Our target was cerato-platanin, from Polyporales.

Target sequence: MRFTSALAAVALLFAPAALAQSQVTVAYDETYDNSDQSLATTSCSDGANGLLTKGYTTFGSLPDFPYIGAATAVTGWNSAGCGTCWQISYNGNTINVLAVDHAGDGFNLSLEALNVLTDNQAEALGRVTATATQVDSSVCGL

Starting minibinder: MLTKEEFLEYFHENFIKKYYSLKRQDKDPKLSEEDKKELREFYEKYPEYFKKHPDKYKVYLEIMQ

This is the structural model for those sequences.
Amino acid sequence: MRFTSALAAVALLFAPAALAQSQVTVAYDETYDNSDQSLATTSCSDGANGLLTKGYTTFGSLPDFPYIGAATAVTGWNSAGCGTCWQISYNGNTINVLAVDHAGDGFNLSLEALNVLTDNQAEALGRVTATATQVDSSVCGL
Amino acid sequence: MLTKEEFLEYFHENFIKKYYSLKRQDKDPKLSEEDKKELREFYEKYPEYFKKHPDKYKVYLEIMQ
């Protein structure tokens, strides 16, 4: 008994769209390295979605400081994007950053975070193109 | 006439961002006297907000100096 399965190759190759990641620009802003900077100065301050409202006070009070920054997901004051966590990958390095402020484009991270992402090339590069995807906020410690 | 939440967004987007952007650049972040007058009027309209949000009150005082 021999099963020569000449199954007609109606092999529909599925294009996996479920793994698409966004290409974004990522730069640094040293204000996000300042542990004493008040969250009251950010878009994610008060309001229902704010980080002050959740009981944090300064950047240094955040559980993943200094892996924080501004993100376009934060559209303005009290955005639903406040406190979202973003996995950013560049040249084989991956970091997770908490969105705490508005950015007009991409991300502006602490200098320390961008140095980890870029193998200590943050100042030399200034800005990189990376991939980003949202992950559960517990990954950033919220 | 702005709602309280619309004014809070306006306060952030037009004063807080500008002030701290200039300060980060080591520039004088001083607001114009017209801008300070506008902000003082908002403070006077919403005193209970600033009582409940002492961190925002500290930002207001810093900007107004």
């Amino acid at each position: 008994m021999r099963f020569t399965s000449a199954l007609a190759a109606v092999a529909l190759l599925f294009a996996p769209a479920a793994l698409a990641q966004s290409q974004v620009t990522v730069a640094y802003d040293e204000t996000y390295d300042n542990s004493d900077q008040s969250l009251a100065t950010t878009s994610c301050s008060d309001g229902a979605n704010g980080l002050l409202t959740k009981g944090y006070t300064t950047f240094g009070s955040l559980p993943d400081f200094p892996y924080i920054g501004a993100a376009t997901a934060v559209t303005g004051w009290n955005s639903a994007g406040c406190g979202t966590c973003w996995q950013i990958s560049y040249n084989g390095n991956t970091i997770n950053v908490l969105a705490v402020d508005h950015a007009g484009d991409g991300f502006n991270l602490s200098l320390e975070a961008l140095n980890v992402l870029t193998d200590n090339q943050a100042e030399a590069l200034g800005r990189v193109t990376a991939t980003a995807t949202q992950v559960d906020s517990s990954v950033c410690g919220l | 006439m702005l709602t309280k939440e619309e004014f809070l967004e306006y306060f952030h987007e037009n004063f807080i961002k500008k002030y701290y952007s200039l300060k980060r650049q080591d520039k004088d972040p001083k607001l114009s006297e017209e801008d300070k007058k506008e902000l003082r009027e908002f403070y006077e309209k919403y005193p209970e907000y600033f009582k409940k949000h002492p961190d925002k009150y500290k930002v207001y005082l810093e900007i107004m100096q």

Every structure and binding outcome here came from a prediction, and none was measured at the bench.

## Variant 1

As far as predicted binding went, E13Y with V59M was detrimental. In the starting design, our first reference, E13 on helix 1 grazed the target's G76 and W77, while V59 on helix 3 rested against its A40. The larger replacements may have crowded these spots, but the variant could not be placed reliably.

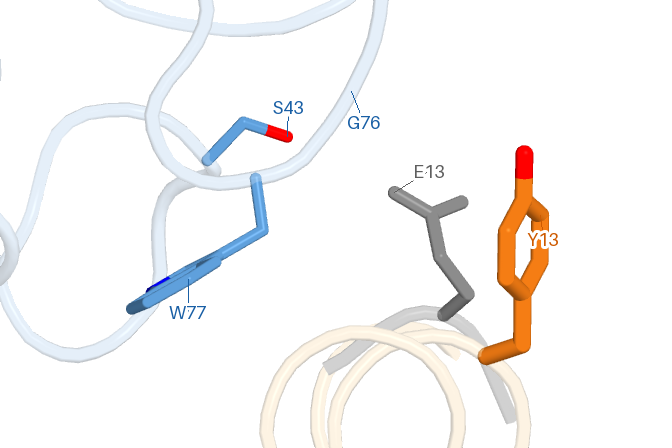
E13Y overlaid on the reference pose near target S43, G76 and W77, with the old side chain gray, the new one orange and target residues blue. The close-ups each come from a single predicted structure, whose polar contacts are dashed; the discussion ignores those that don't recur across predictions.

## Variant 2

The computed change in binding for Y20R with D55E was a decrease. Y20 on helix 1 had leaned on the target's T41, and D55 on helix 3 on its L52. The new pose was uncertain, and we could not separate losing the aromatic ring from lengthening the acid.

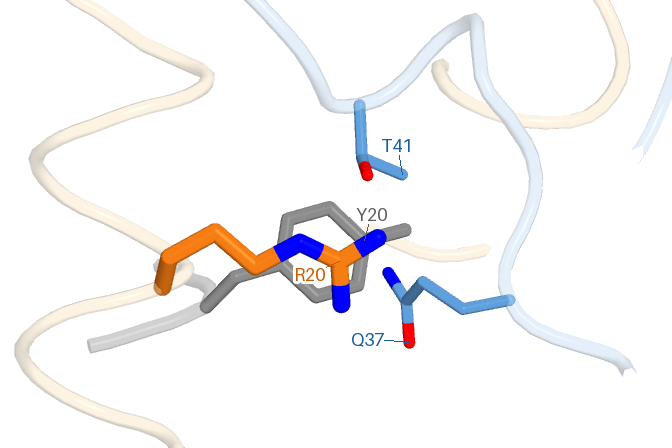
Y20R overlaid on the reference pose, with target Q37 and T41.

## Variant 3

The Y49R, V59F variant was predicted to engage the target less strongly than the reference did. Y49 on helix 2 had hydrogen-bonded to the target's D46. Arginine could in principle pair with that acid, but no dependable pose emerged. Perhaps phenylalanine was too bulky for valine's place against target A40.

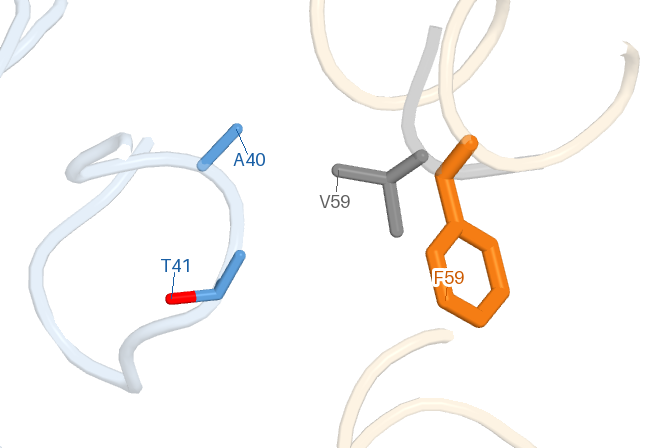
V59F overlaid on the reference pose, with target A40 and T41.

## Variant 4

For Y20Q with D55H, we expected weaker binding than the reference's. The residues touching the target's T41 and L52 changed again, and the pose was again unresolved. Glutamine offers less nonpolar surface than tyrosine, a possible cost, though histidine could equally have been responsible.

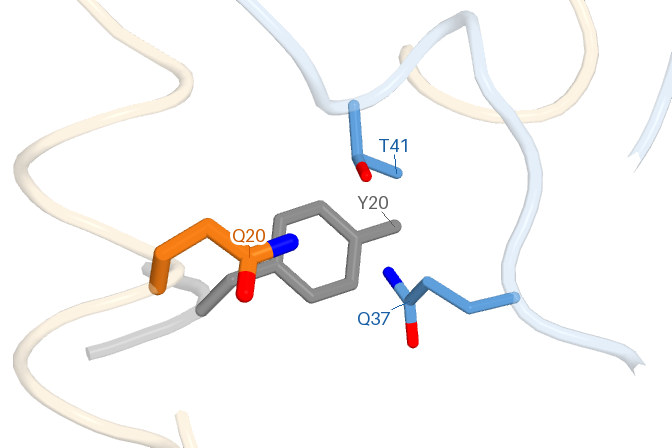
Y20Q overlaid on the reference pose, with target Q37 and T41.

## Variant 5

The model reported impaired binding for K18P, K36L, K51E and K56D together, with no trustworthy pose. Only K56, on helix 3, had made steady contacts, hydrogen-bonding to the target's S45 and A40 backbone. Aspartate would put negative charge near target D46, while proline could have disrupted helix 1.

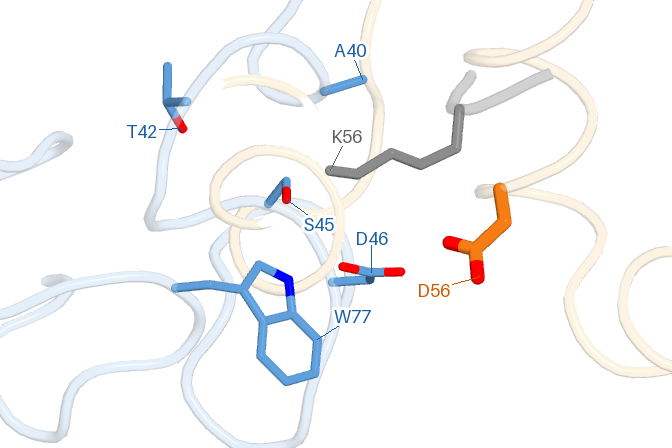
K56D overlaid on the reference pose, with target A40, T42, S45, D46 and W77.

## Variant 6

All told, the E13Y, Y20N, H53Q, D55V variant was predicted to bind more weakly. H53, in a binder loop, had only brushed the target's D46. Its placement in the variant, like everything else, was uncertain. Shortening the side chains facing target T41 and L52 may have cost packing.

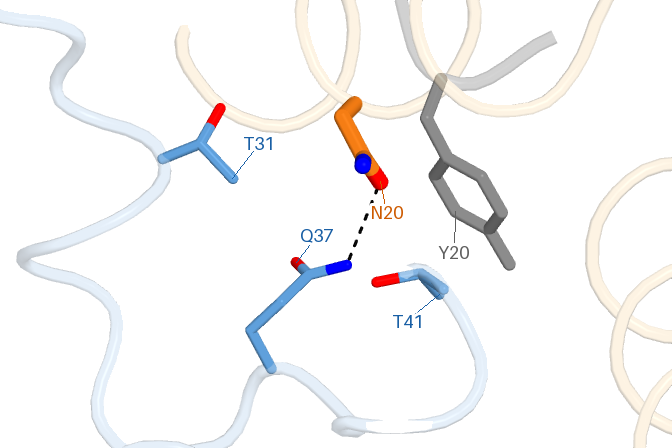
Y20N, with target T31, Q37 and T41.

## Variant 7

For predicted binding, R24K was about neutral. On helix 1, arginine had formed a salt bridge with the target's D29 and touched T31. Lysine kept the positive charge and only a packing contact with D29, suggesting that the salt bridge itself was dispensable here. The reference kept R24.

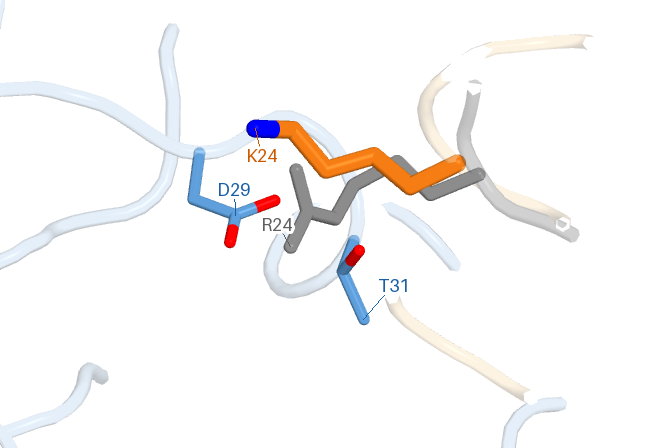
R24K, with target D29 and T31.

## Variant 8

The computed change in binding for D55E alone was a large increase. Glutamate kept aspartate's contact with the target's L52 and added a hydrogen bond to S38, presumably because its extra methylene gave it the reach. The binder's K56 also settled against target D46.

This became the reference. Looking back, it pointed to Y20R as the liability in variant 2.

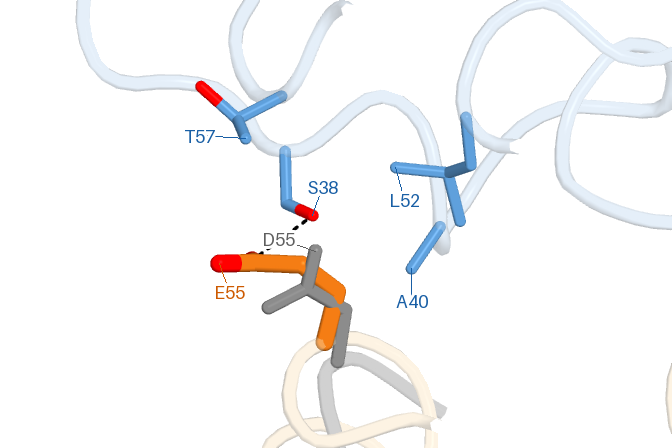
D55E, with target S38, A40, L52 and T57.

## Variant 9

The E5A, E13H, Y49M, E55D variant was predicted to engage the target far less strongly than the reference did. E5 on helix 1 had touched the target's W77, while E13, Y49 and E55 had hydrogen-bonded to its W77 backbone, D46 and S38, respectively. No reliable pose remained. Undoing D55E probably contributed, though the other substitutions also put contacts at risk.

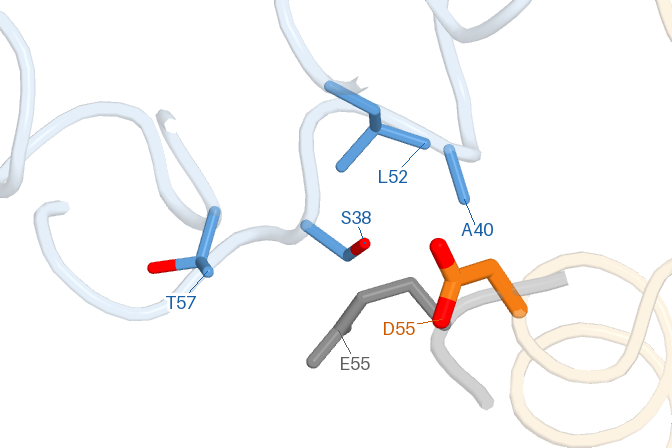
E55D, with target S38, A40, L52 and T57.

## Variant 10

For H12F, E13Y, Y20S and K56H together, we expected much weaker binding than the reference's. H12 on helix 1 had nestled among the target's T42, S43 and W77, hydrogen-bonding to S43, which a phenylalanine ring cannot do. K56 had formed a salt bridge with target D46, which mostly neutral histidine would struggle to replace. With the pose uncertain, these remained possible explanations.

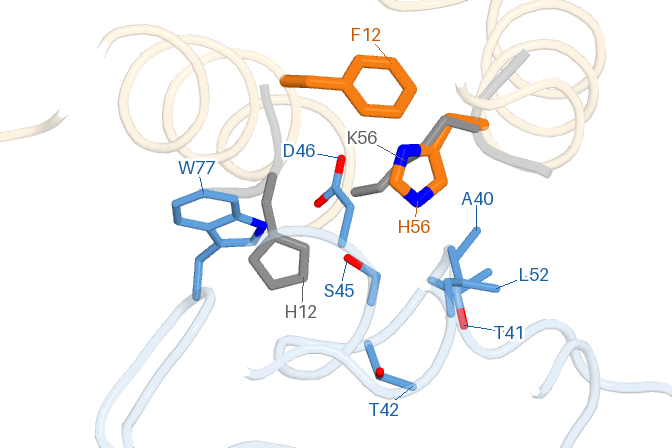
K56H and H12F overlaid on the reference pose, with target A40, T41, T42, S45, D46, L52 and W77.

## Variant 11

Modelled binding was impaired by S21E, D28N, K56H and V59I together. Positions 21 and 28 made no steady target contact before or after. H56 hydrogen-bonded to the target's D46, but lysine's salt bridge and its bond to S45 disappeared, as did the bond from binder Y49 to D46.

I59 reached target T41 as well as A40, and binder L8 gained contact with D46. The added packing apparently did not repay the polar losses.

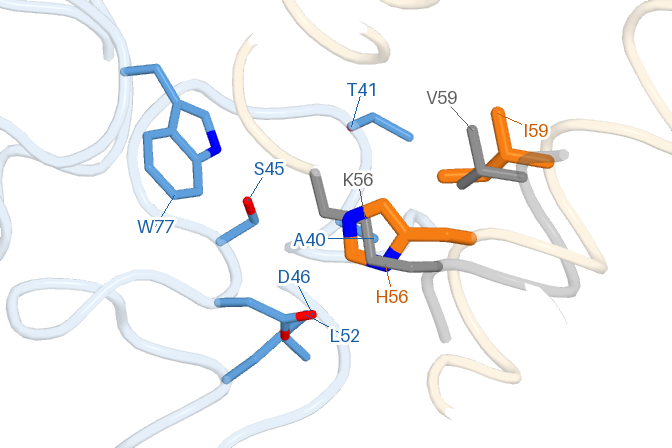
K56H and V59I, with target A40, T41, S45, D46, L52 and W77.

## Variant 12

Overall, the E13M, R24P, E55K, V59I variant was predicted to bind far more weakly, and it had no settled pose. Methionine could not reproduce E13's hydrogen bond to the target's W77 backbone, proline removed the charge facing D29 and risked bending helix 1, and lysine reversed the charge beside S38. Any of these might have mattered.

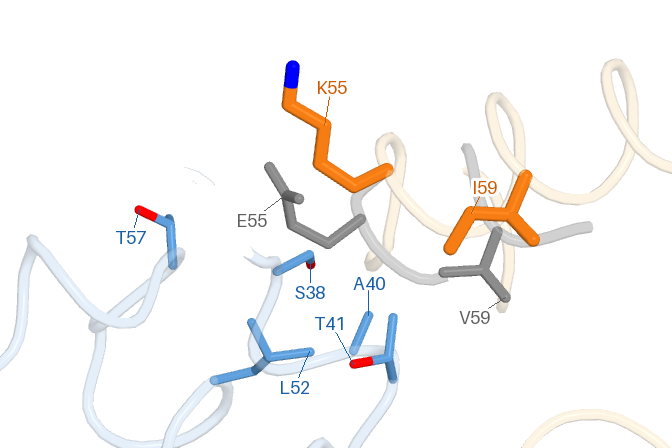
E55K and V59I overlaid on the reference pose, with target S38, A40, T41, L52 and T57.

## Variant 13

As far as predicted binding went, H12W was severely detrimental. Histidine had fitted against the target's T42, S43 and W77 and hydrogen-bonded to S43, whereas tryptophan merely skimmed A40. The binder's E13 and E55 also lost their hydrogen bonds, and K56 its packing against target D46.

One substitution had disturbed contacts on two helices, suggesting that the double ring was too large and displaced the binder.

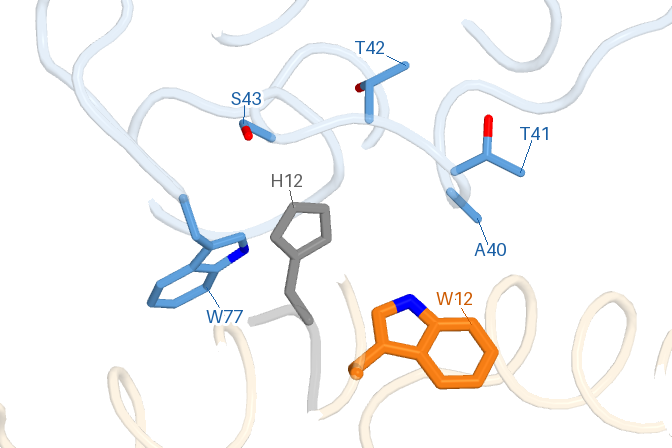
H12W, with target A40, T41, T42, S43 and W77.

## Variant 14

The computed change in binding for I16V with Y20L was a large decrease. Both original helix 1 residues had lain against the target's T41. The variant's pose was doubtful, but shrinking both together may have left that threonine poorly covered, even though the replacements were hydrophobic.

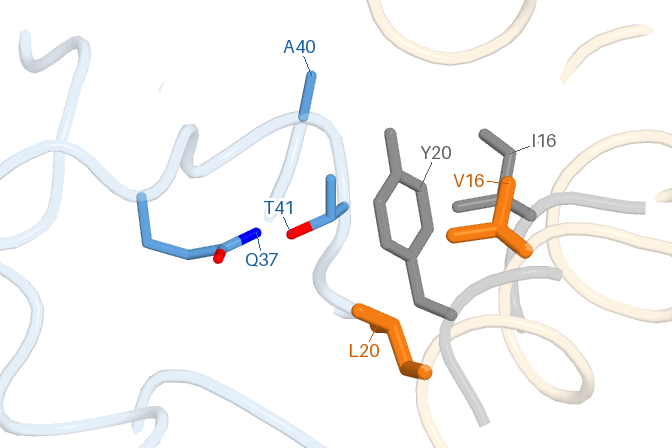
Y20L and I16V, with target Q37, A40 and T41.

## Variant 15

The I16V, K17Y, L22K, D28N variant was predicted to engage the target more strongly than the reference did. V16 still met the target's T41, making Y20L the likelier problem in variant 14. Next door on helix 1, Y17 lay against target H102, which lysine had only grazed. Positions 22 and 28 had no steady target contact.

The binder's L8 gained contact with D46, H12 a hydrogen bond to the S43 backbone, and R24 packing with D29. Meanwhile, binder Y49 and E55 lost their hydrogen bonds, and K56 its packing with A40. Tyrosine's broad ring was a plausible source of the gain, but was not tested alone. All four substitutions entered the reference.

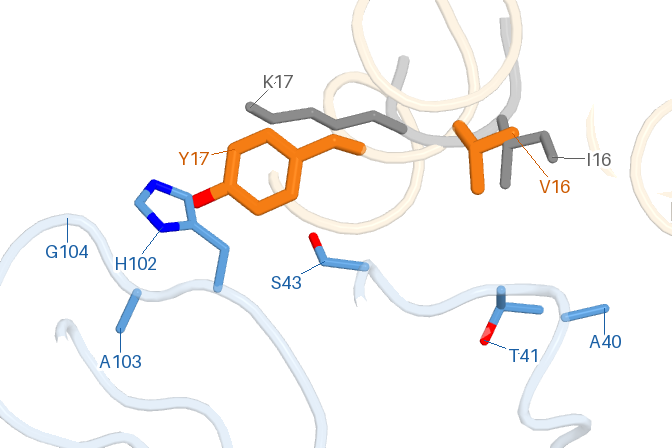
I16V and K17Y, with target A40, T41, S43, H102, A103 and G104.

## Variant 16

For R24F with V59E, we expected far weaker binding than the reference's. Phenylalanine removed the positive partner of the target's D29, and glutamate put a charge where valine had met the methyl group of A40. Both looked chemically mismatched, but no credible pose emerged to distinguish them.

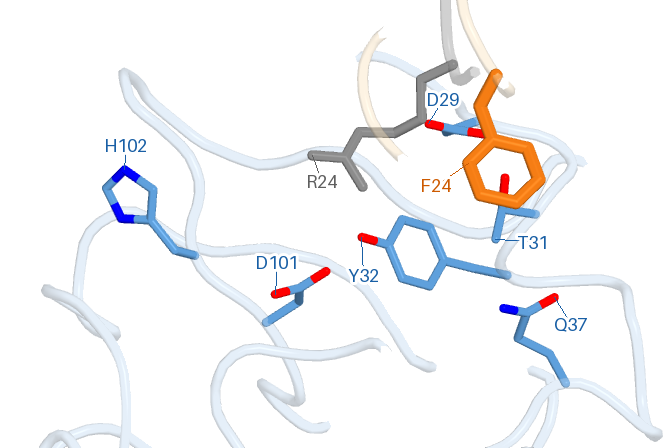
R24F, with target D29, T31, Y32, Q37, D101 and H102.

## Variant 17

The model reported impaired binding for K58E. Neither residue at this helix 3 position touched the target steadily. Yet the binder's H12 lost its contact with target T42 and both hydrogen bonds to S43, bonding to S45 instead. The charge reversal seemed to act indirectly, by a route the contacts did not reveal.

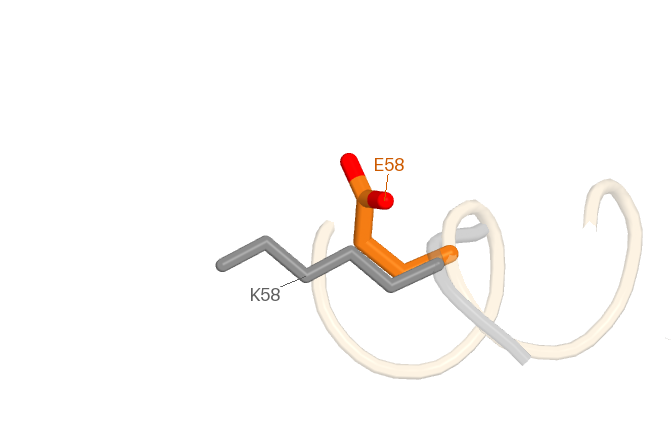
K58E, with no target residue close enough to be drawn.

## Variant 18

All told, the E5D, Y17L variant was predicted to bind much more weakly. D5 sat against the target's W77, which E5 had only brushed in the reference, but L17 lost tyrosine's contact with H102. The binder's H12 also lost its bond to the S43 backbone, while E55 left A40 and a potentially repulsive approach to D46. The result supported a role for the ring at 17, although E5D could have contributed.

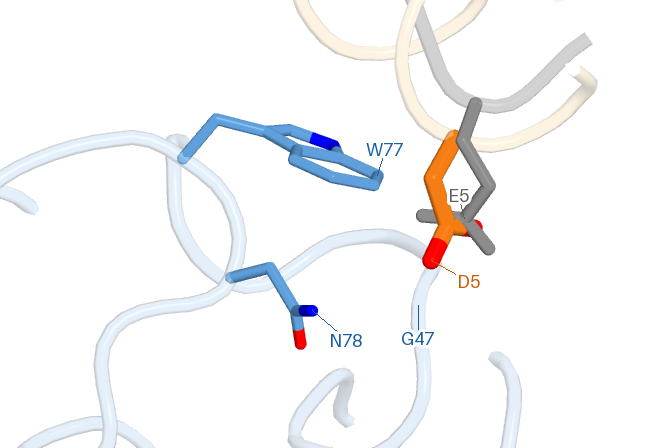
E5D, with target G47, W77 and N78.

## Variant 19

For predicted binding, P47K with Y49L was beneficial. Neither helix 2 position made steady target contact before or after, Y49 having already lost its bond to target D46. Contacts therefore did not explain the gain, though replacing proline may have steadied the helix. Both substitutions were kept.

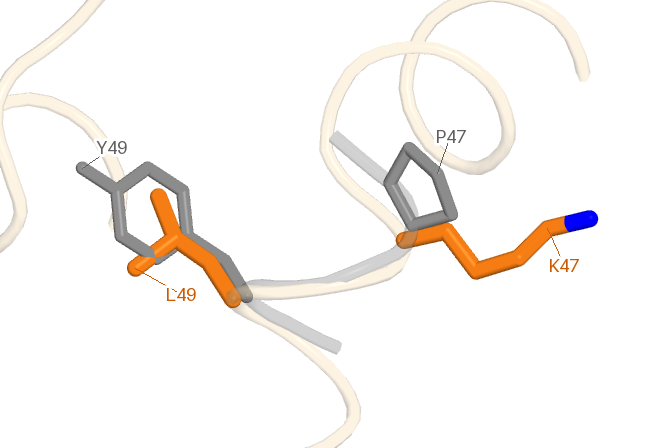
P47K and Y49L, with no target residue close enough to be drawn.

## What this target wanted

Variant 19 was the best design overall, carrying I16V, K17Y, L22K, D28N, P47K, Y49L and D55E. Its modelled interface was confident, and its predicted binding was far better than the start's.

Final minibinder: MLTKEEFLEYFHENFVYKYYSKKRQDKNPKLSEEDKKELREFYEKYKELFKKHPEKYKVYLEIMQ

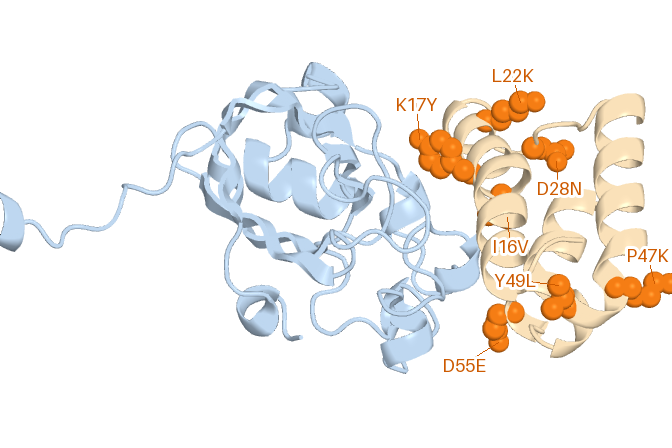
The final complex, with the target pale blue, the binder pale orange and side chains that differ from the start as orange spheres.

On helix 1, the predictions favored a compact, hydrogen-bonding histidine at 12 against the target's T42, S43 and W77. Binder L8 and E9 also met W77, and E13 bonded to its backbone. Valine at 16 and tyrosine at 20 covered target T41, and tyrosine at 17 met H102. Every variant replacing Y20 fared worse, though each carried other substitutions. Position 24 accepted arginine or lysine opposite target D29.

On helix 3, they favored lysine at 56, bonding to the target's A40 backbone, S45 and D46, and a small hydrophobic valine at 59 against A40. Glutamate beat aspartate at 55, although its bond to target S38 did not persist.

The predictions argued most directly against tryptophan at 12 and glutamate at 58, a position outside the interface. More tentatively, they discouraged losing the rings at 17 and 20 or the positive charge at 56, placing bulk or charge at 59, and introducing proline into helix 1.